Reading an antibody interface on a DUF6189 family protein

The target is a DUF6189 family protein from Actinomycetes, or possibly one domain of it. The binding site spans several helices and the loops between them, and the binder is an antibody Fv.

Target sequence: MEIRELAELTGRVIDRVVPRLEARGSAARYAESIRGANRAGEWQIALESLVGVLADEGIAVTADDHRDLTRLFDHFARSRSADVRSRAELGRSDLDKVVVS

Starting design: VH: DVQLQESGPSLVKPSQTLSLTCSVTGDSITIGVWSWIRKFPGNRLEYMGYVNYNGDTVYNPSLKSRISITRDTSKNQYYLDLNSVTTEDTATYYCANLAEGYWGQGTLVTVSA VL: DIVLTQSPATLSVTPGNSVSLSCRASQSVRRFLHWYQQKSHESPRLLIKYASRLESGIPSRFRGRGRGTRFRLSINSVETEDFGMYFCQQDHGLHRTFGGGTKLEIK

This is the structural model for those sequences.
């Protein structure tokens, strides 16, 4: 996945999904940190935080969003960086727990 | 075999800019996260900031007005500039890739009139 | 910002005894909490990544546990080489931070 495509897909997913966190009092406090990380180009950090909150709070996403998130974590799983790959594995574990509706 | 080596002045006067270089061999700085960390005389560590695999930087908010981290991928080096230093900036400065456990040996920088 | 609070600040122990060091985060860092050791005149050494993953070459007497806001580093049967500073570090939030450290010293 090219860096431009990565940035665009991440941005679209965050724009569609973060409002679900903002609608939940227990999860709303993470929304600005996630958006801030995305604006800084810290896409893996933003996405890790997003899926972690979704899983912990039981917040559902659409099948399309889940598929886009899977594609994003698959991109990080192919990184040459062992740290990036290891974090991607942890993020995929959280994503597998996210409710799809 | 990955090595990180800090270089720069050991003595800086107050109000000047502290400038350090990290030279990296054995790995590319375009992969992973490359950080500057400092240790104060009381053994406290402070994470100063990093440049990531996208080329973007993130800085400790307490330093945000004074810090700049840059890189030169053709030399496989990255840099720390800390402006307007005071004696409170006296510390041992490390470059590091925390995820891989790579650290430089550290360089003591003393800020003194 | 995510503040990491380590306790105790200093822990005195006789070699052969076991210890447990605490790190508490001001908000959840999930599993993104790492432990470092720093001996005098050395660079910090990564011990444990992701709360509980022991790094290659680190003795099995070191164990990490925790998730969210509460983390512990245990050293079973402390050896003389284990004395020094221990730091927790998080990279879950936008800004990476270190804890204030625990000094492990000989009693």
């Amino acid at each position: 996945m090219e860096i431009r495509e990565l940035a665009e897909l991440t941005g679209r997913v965050i724009d569609r999904v973060v409002p679900r966190l903002e609608a939940r009092g227990s999860a709303a406090r993470y929304a600005e940190s996630i958006r801030g990380a995305n604006r800084a180009g810290e896409w893996q950090i933003a996405l890790e935080s997003l899926v972690g909150v979704l899983a912990d709070e039981g917040i559902a996403v659409t099948a399309d969003d889940h598929r886009d998130l899977t594609r994003l974590f698959d991109h990080f799983a192919r990184s040459r960086s062992a740290d990036v790959r290891s974090r991607a594995e942890l993020g995929r574990s959280d994503l597998d727990k996210v409710v799809v509706s | 075999d990955v090595q990180l080596q800090e270089s720069g002045p050991s003595l800086v006067k107050p109000s000047q800019t502290l400038s350090l270089t990290c030279s990296v061999t054995g790995d590319s700085i375009t992969i992973g996260v490359w950080s500057w960390i400092r240790k104060f005389p009381g053994n406290r560590l402070e994470y100063m900031g990093y440049v990531n695999y996208n080329g973007d930087t993130v800085y400790n908010p307490s330093l945000k007005s004074r810090i700049s981290i840059t890189r030169d991928t053709s030399k496989n080096q990255y840099y720390l500039d800390l402006n307007s230093v005071t004696t409170e900036d006296t510390a041992t400065y490390y470059c590091a890739n925390l995820a891989e456990g790579y650290w430089g040996q550290g360089t003591l920088v003393t800020v003194s009139a | 910002d995510i503040v990491l609070t380590q306790s105790p600040a200093t822990l005195s122990v006789t070699p052969g005894n076991s210890v447990s060091l605490s790190c508490r985060a001001s908000q959840s860092v999930r599993r993104f909490l790492h432990w470092y050791q720093q001996k005098s005149h050395e660079s910090p050494r990564l011990l444990i990544k992701y709360a509980s993953r022991l790094e290659s070459g680190i003795p099995s007497r070191f164990r990490g546990r925790g998730r969210g806001t509460r983390f512990r580093l245990s050293i079973n049967s402390v050896e003389t080489e284990d004395f020094g500073m221990y730091f927790c570090q998080q990279d879950h939030g936008l800004h990476r931070t270190f804890g204030g450290g625990t000094k492990l010293e000989i009693k």

Numbering runs sequentially along each chain, not by an antibody scheme. All structures and outcomes here are computed predictions, with no experimental check.

At the start, the heavy chain meets the target's loop residues Gly41, Glu42 and Arg80. The light chain surrounds target Arg87 and offers positive charges to target Asp56, Asp83 and Asp94. Each step mutates the working design, the best so far, and is compared with it.

1. Q: What does heavy-chain Val33Trp do in CDR-H1? A: It is predicted to stabilize the complex. Valine makes no steady contact, whereas tryptophan hydrogen-bonds to target Glu42 and packs against target Val84. Its large ring probably bridges a gap while supplying an NH for the carboxylate. The mutation joins the working design.

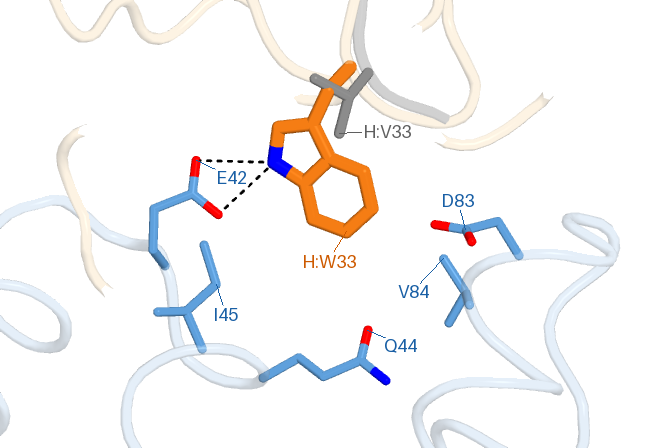
Heavy-chain Val33Trp near target Glu42 and Val84, with the old side chain gray, the new one orange and target residues blue. These views use one predicted model apiece and draw its polar contacts as dashes; only those that persist from model to model count as bonds in the text.

2. Q: How does heavy-chain Asn52Tyr fare together with light-chain Asp91Tyr? A: The pair comes out far behind in the prediction. Asn52 in CDR-H2 hydrogen-bonds to target Glu42, and Asp91 in CDR-L3 holds target Arg87 by a salt bridge and a backbone hydrogen bond. The variant has no reliable placement, so its contacts are unknown. Added bulk or lost charge could be responsible, and neither mutation is kept.

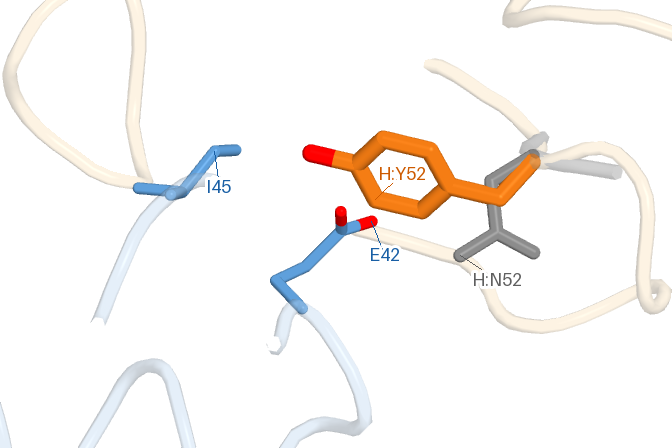
Heavy-chain Asn52Tyr, overlaid on the working design's pose, near target Glu42 and Ile45.

3. Q: What follows from light-chain Phe32Ser/Gly93Ile? A: Binding is predicted to be much worse. Phe32 in CDR-L1 lies against target Glu48 and Arg87, while Gly93 in CDR-L3 only grazes target Ile45. The model cannot place the variant with confidence. Serine may leave a hollow, or isoleucine may strain the loop. Both are dropped.

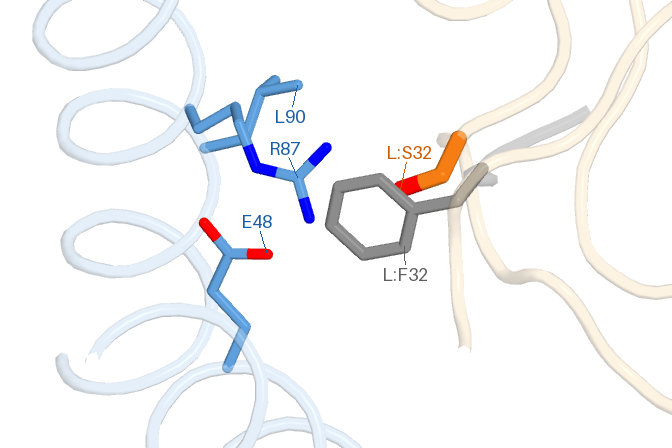
Light-chain Phe32Ser near target Glu48, Arg87 and Leu90.

4. Q: What about heavy-chain Tyr50His/Tyr53Ser in CDR-H2? A: This pair is predicted to stabilize the complex greatly. His50 keeps tyrosine's hydrogen bond to target Glu42 but not its packing. Tyr53 merely brushes target Gly41, Glu42 and Trp43, and Ser53 has no lasting contact. Heavy-chain Asn52 and Asn54 gain hydrogen bonds to the target's Gly41 backbone, and heavy-chain Val58 packs on Glu42. Smaller side chains may let the loop settle closer, though the credit cannot be divided. Both carry forward.

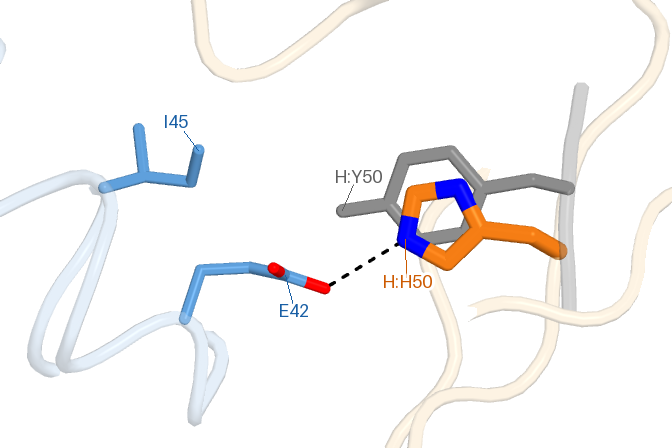
Heavy-chain Tyr50His near target Glu42 and Ile45.

5. Q: What happens with heavy-chain Trp33Lys and light-chain Arg30His? A: They are predicted to be very harmful. Lys33 forms a salt bridge with target Glu42 but gives up tryptophan's packing on target Val84 and, by now, Arg87. In CDR-L1, His30 trades salt bridges to target Asp56 and Asp94 for a hydrogen bond to Asp56. Both hydrogen bonds to target Gly41 also go. The new charge pair apparently cannot cover these losses, and the working design stands.

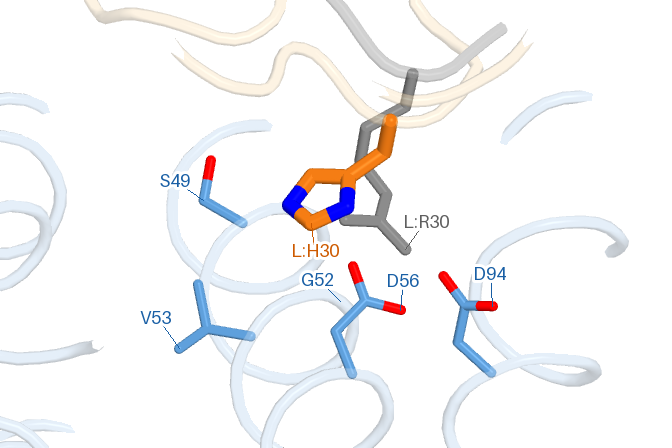
Light-chain Arg30His near target Gly52, Asp56 and Asp94.

6. Q: How does heavy-chain Trp33Ile do alone? A: It is predicted to bind worse. Isoleucine only skims target Glu42, losing the hydrogen bond and the packing on target Val84 and Arg87, and the bonds to target Gly41 disappear again. Hydrophobicity alone seems insufficient without tryptophan's reach and hydrogen-bond donor. Trp33 stays.

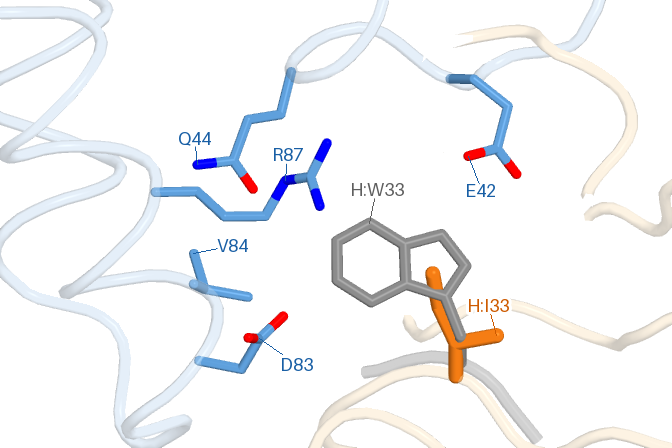
Heavy-chain Trp33Ile near target Glu42, Val84 and Arg87.

7. Q: What is the effect of heavy-chain His50Asp? A: The prediction is a severely destabilized complex, with no dependable binding pose. Histidine, like tyrosine before it, can donate a hydrogen bond to target Glu42. Aspartate would instead face that carboxylate with another, and repulsion is the likely cause. His50 stays.

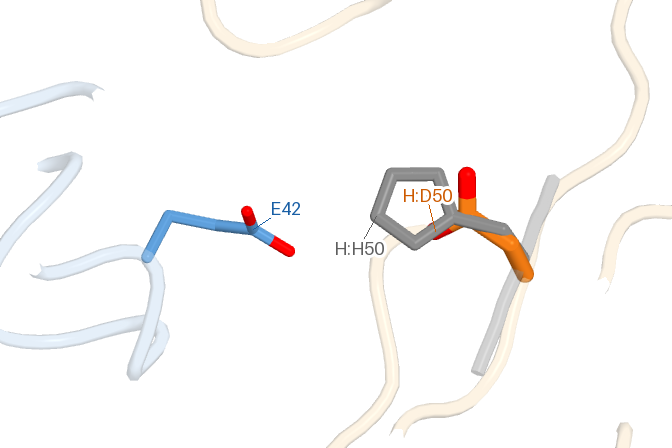
Heavy-chain His50Asp, overlaid on the working design's pose, near target Glu42.

8. Q: What does heavy-chain Glu100Phe do in CDR-H3? A: It comes out behind in the prediction. Glutamate hydrogen-bonds to target Ser81, whereas phenylalanine only rests against it. Heavy-chain Trp33 also loses contact with target Arg87, and light-chain Arg53 loses a salt bridge to target Glu89. The serine seems better served by a hydrogen-bond acceptor, and Glu100 remains.

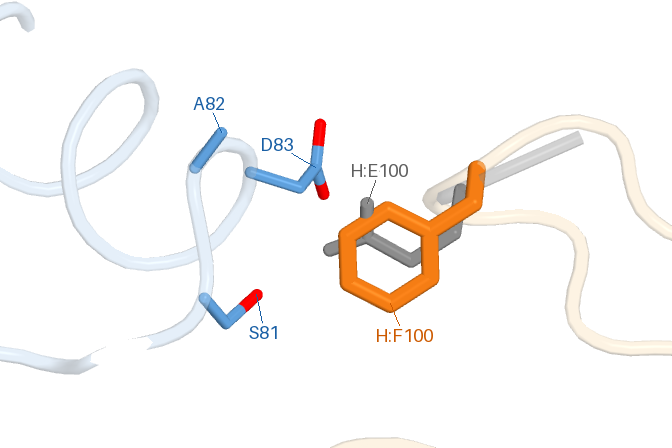
Heavy-chain Glu100Phe near target Ser81, Ala82 and Asp83.

9. Q: And heavy-chain Asn52Leu? A: The mutation is predicted to be very harmful. Leucine is similar in size and still packs on target Glu42, but cannot make asparagine's hydrogen bonds to Glu42 and the Gly41 backbone. Heavy-chain Asn54 also lets go of Gly41, and heavy-chain Trp33 exchanges target Val84 and Arg87 for Ile45. The amide appears to hold a wider network in place, so it is retained.

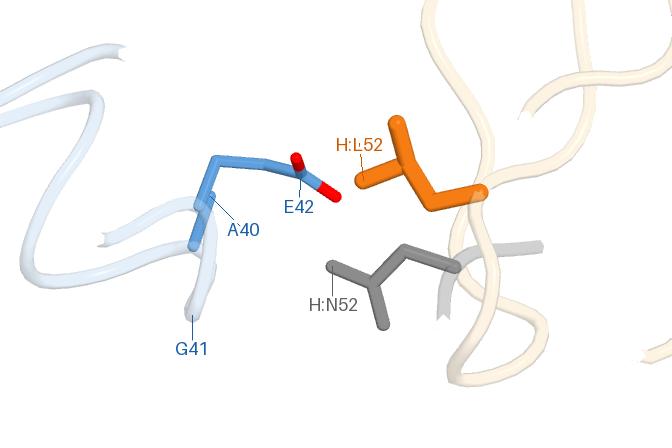
Heavy-chain Asn52Leu near target Gly41 and Glu42.

10. Q: How does light-chain Phe32Lys/Leu94Lys fare? A: It is predicted to bind far worse. Phe32 covers target Glu48, Arg87 and Leu90, and Leu94 in CDR-L3 sits against target Ala40 and Glu42. Although each lysine would have a glutamate nearby, no trustworthy pose emerges. These positions may need nonpolar surface more than charge, and both keep their residues.

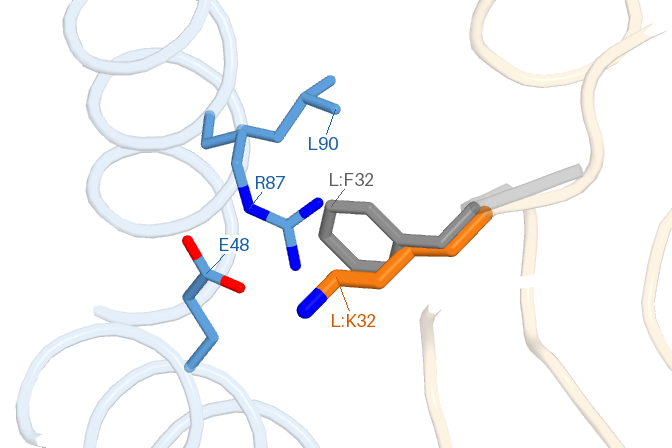
Light-chain Phe32Lys, overlaid on the working design's pose, near target Glu48, Arg87 and Leu90.

11. Q: What comes of heavy-chain Ala99Tyr with light-chain Asp91Tyr? A: The combination is predicted to destabilize the complex markedly. In CDR-H3, Tyr99 keeps alanine's contact with target Asp83 and also reaches target Arg87. Tyr91 packs on that arginine too, but loses aspartate's salt bridge and backbone hydrogen bond. Two rings may crowd Arg87 while leaving its charge unpaired. Asp91Tyr is shared with step 2, making it a suspect, though neither step isolates it. The pair is discarded.

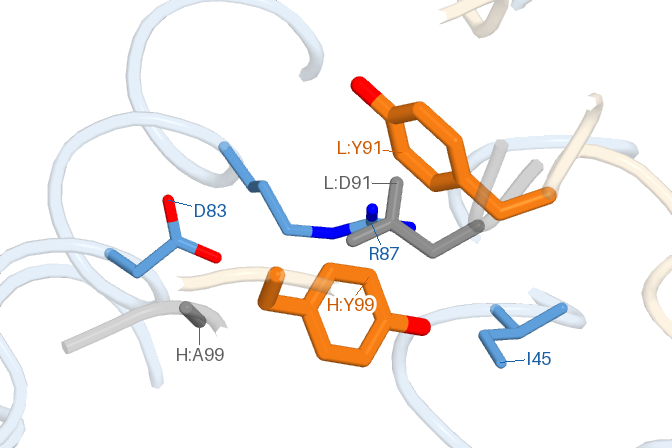
Heavy-chain Ala99Tyr and light-chain Asp91Tyr near target Asp83 and Arg87.

12. Q: What about heavy-chain Glu100Arg with light-chain Leu94Phe? A: Together they are predicted to be harmful. Arg100 loses the hydrogen bond to target Ser81 and hardly reaches target Asp83. Phe94 extends leucine's packing to target Gly36 and Ala37, while light-chain Tyr50 loses its bond to the Asp83 backbone. The loss at Ser81 echoes step 8, but phenylalanine's own effect is unknown. The working design is unchanged.

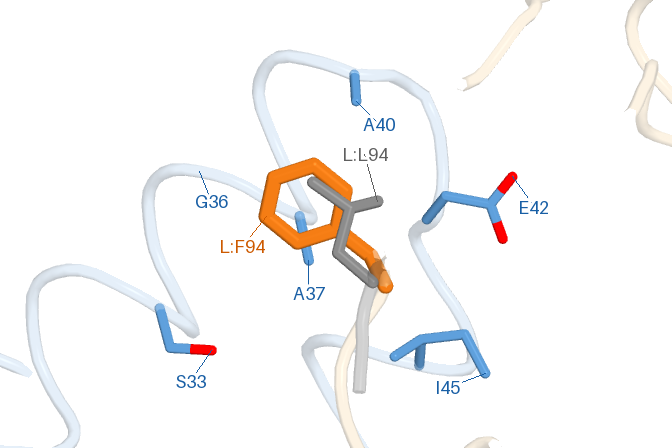
Light-chain Leu94Phe near target Gly36, Ala37, Ala40 and Glu42.

13. Q: What does light-chain Tyr50Phe/His92Tyr do? A: It comes out ahead in the prediction. In CDR-L2, Phe50 gives up tyrosine's hydrogen bonds to target Asp83 but keeps the packing on target Ser86, Arg87 and Leu90. In CDR-L3, Tyr92 packs against target Ser49, which histidine now only grazes. Light-chain Arg53 gains a hydrogen bond to Ser86. The ring at position 50 seems to matter more than its hydroxyl, though either mutation could supply the gain. Both enter the working design.

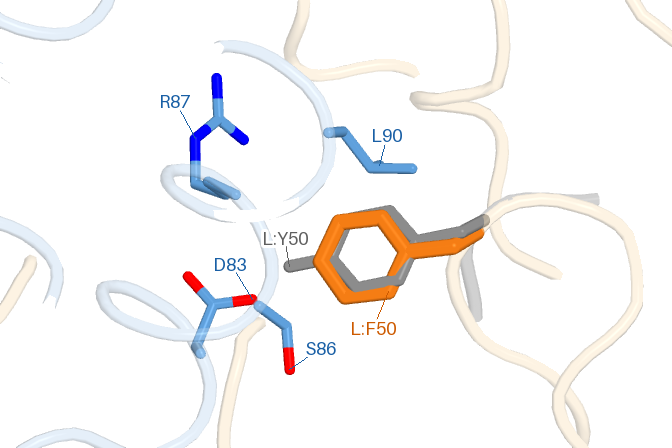
Light-chain Tyr50Phe near target Asp83, Ser86, Arg87 and Leu90.

14. Q: How do heavy-chain Ala99Asn and light-chain Arg30Asn compare? A: They are predicted to be harmless, leaving things about level. Asn99 adds a hydrogen bond to target Asp83. Asn30 replaces two salt bridges and contact with target Gly52 by one hydrogen bond to target Asp94. Meanwhile, light-chain Arg31 and Arg67 pair with target Asp94 and Asp56 respectively, perhaps covering for Arg30. With no clear gain, neither mutation is adopted.

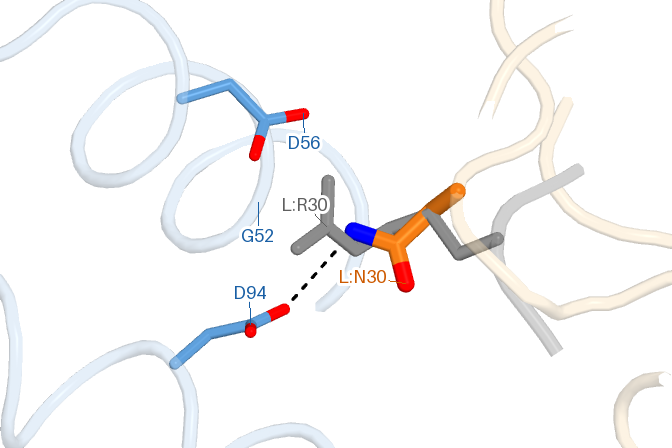
Light-chain Arg30Asn near target Gly52, Asp56 and Asp94.

15. Q: What happens with heavy-chain Ile31Tyr and light-chain Phe50Tyr? A: The variant is predicted to bind worse. In CDR-H1, Tyr31 keeps isoleucine's packing on target Arg80 and adds a hydrogen bond there, but loses target Ser81. Tyr50 keeps its packing and restores a hydrogen bond to target Asp83. With hydrogen bonds gained, the contacts do not readily explain the result. Both mutations are set aside.

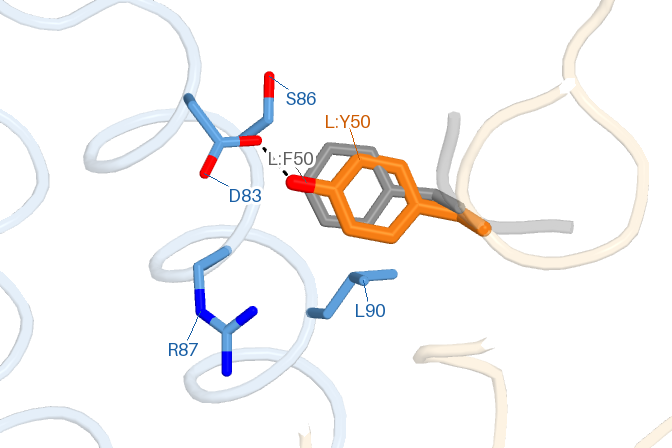
Light-chain Phe50Tyr near target Asp83, Ser86, Arg87 and Leu90.

16. Q: What is the effect of heavy-chain Asn54Asp/Thr57Pro in CDR-H2? A: The pair falls far behind in the prediction. Asp54 still touches target Ile3 but loses target Trp43 and the hydrogen bond to the Gly41 backbone. Position 57 has no steady contact either way. Heavy-chain Asn52 loses both hydrogen bonds, although light-chain Arg96 gains a salt bridge to target Glu42. Aspartate lacks the amide donor, and proline may distort the loop. Neither is kept.

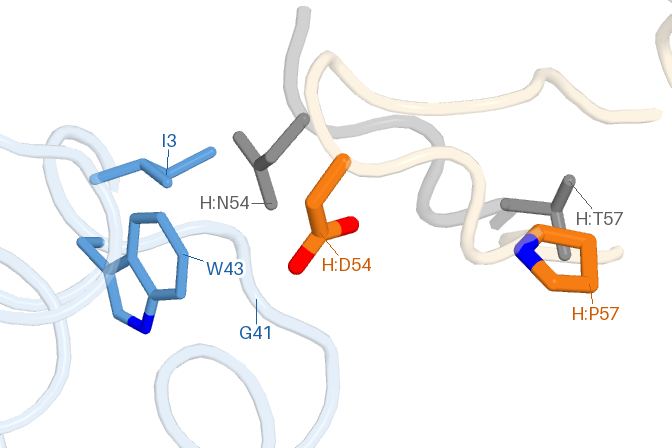
Heavy-chain Asn54Asp/Thr57Pro near target Ile3, Gly41 and Trp43.

The best design comes from step 13 and carries heavy-chain Val33Trp/Tyr50His/Tyr53Ser and light-chain Tyr50Phe/His92Tyr. It is predicted to bind far better than the start, with a confidently modelled interface.

Final design: VH: DVQLQESGPSLVKPSQTLSLTCSVTGDSITIGWWSWIRKFPGNRLEYMGHVNSNGDTVYNPSLKSRISITRDTSKNQYYLDLNSVTTEDTATYYCANLAEGYWGQGTLVTVSA VL: DIVLTQSPATLSVTPGNSVSLSCRASQSVRRFLHWYQQKSHESPRLLIKFASRLESGIPSRFRGRGRGTRFRLSINSVETEDFGMYFCQQDYGLHRTFGGGTKLEIK

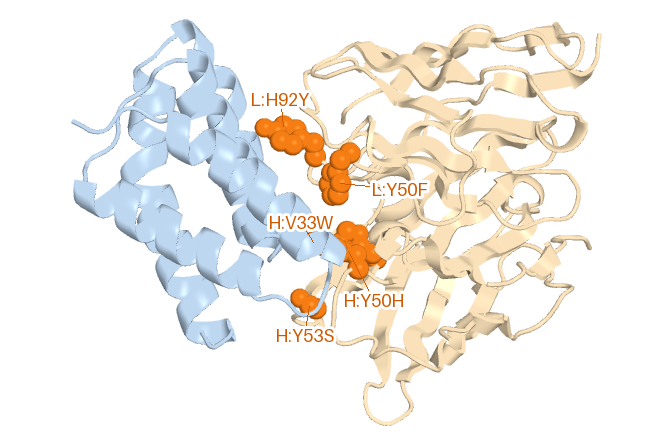
The whole final complex, with the target pale blue, the binder pale orange and side chains that differ from the start as orange spheres.

What does this target want? Around its Gly41 and Glu42, the predictions favor hydrogen-bond donors: heavy-chain Trp33, His50, Asn52 and Asn54, alongside a small residue at 53. Tryptophan also supplies the reach to pack on target Val84 and Arg87. Target Ser81 appears to prefer an acceptor such as heavy-chain Glu100.

Around target Arg87 and Leu90, the predictions favor aromatic rings at light-chain 32 and 50, with light-chain Asp91 pairing with the arginine. Light-chain Tyr92 and Leu94 add packing, and light-chain arginines can share the target's Asp56 and Asp94. These light-chain preferences rest on paired mutations and are less certain.

The predictions argue against an acid at heavy-chain 50, a short aliphatic residue at heavy-chain 33, and nonpolar replacements at heavy-chain 52 or 100. More tentatively, they disfavor tyrosine at light-chain 91 and trading established packing for lysine's charge.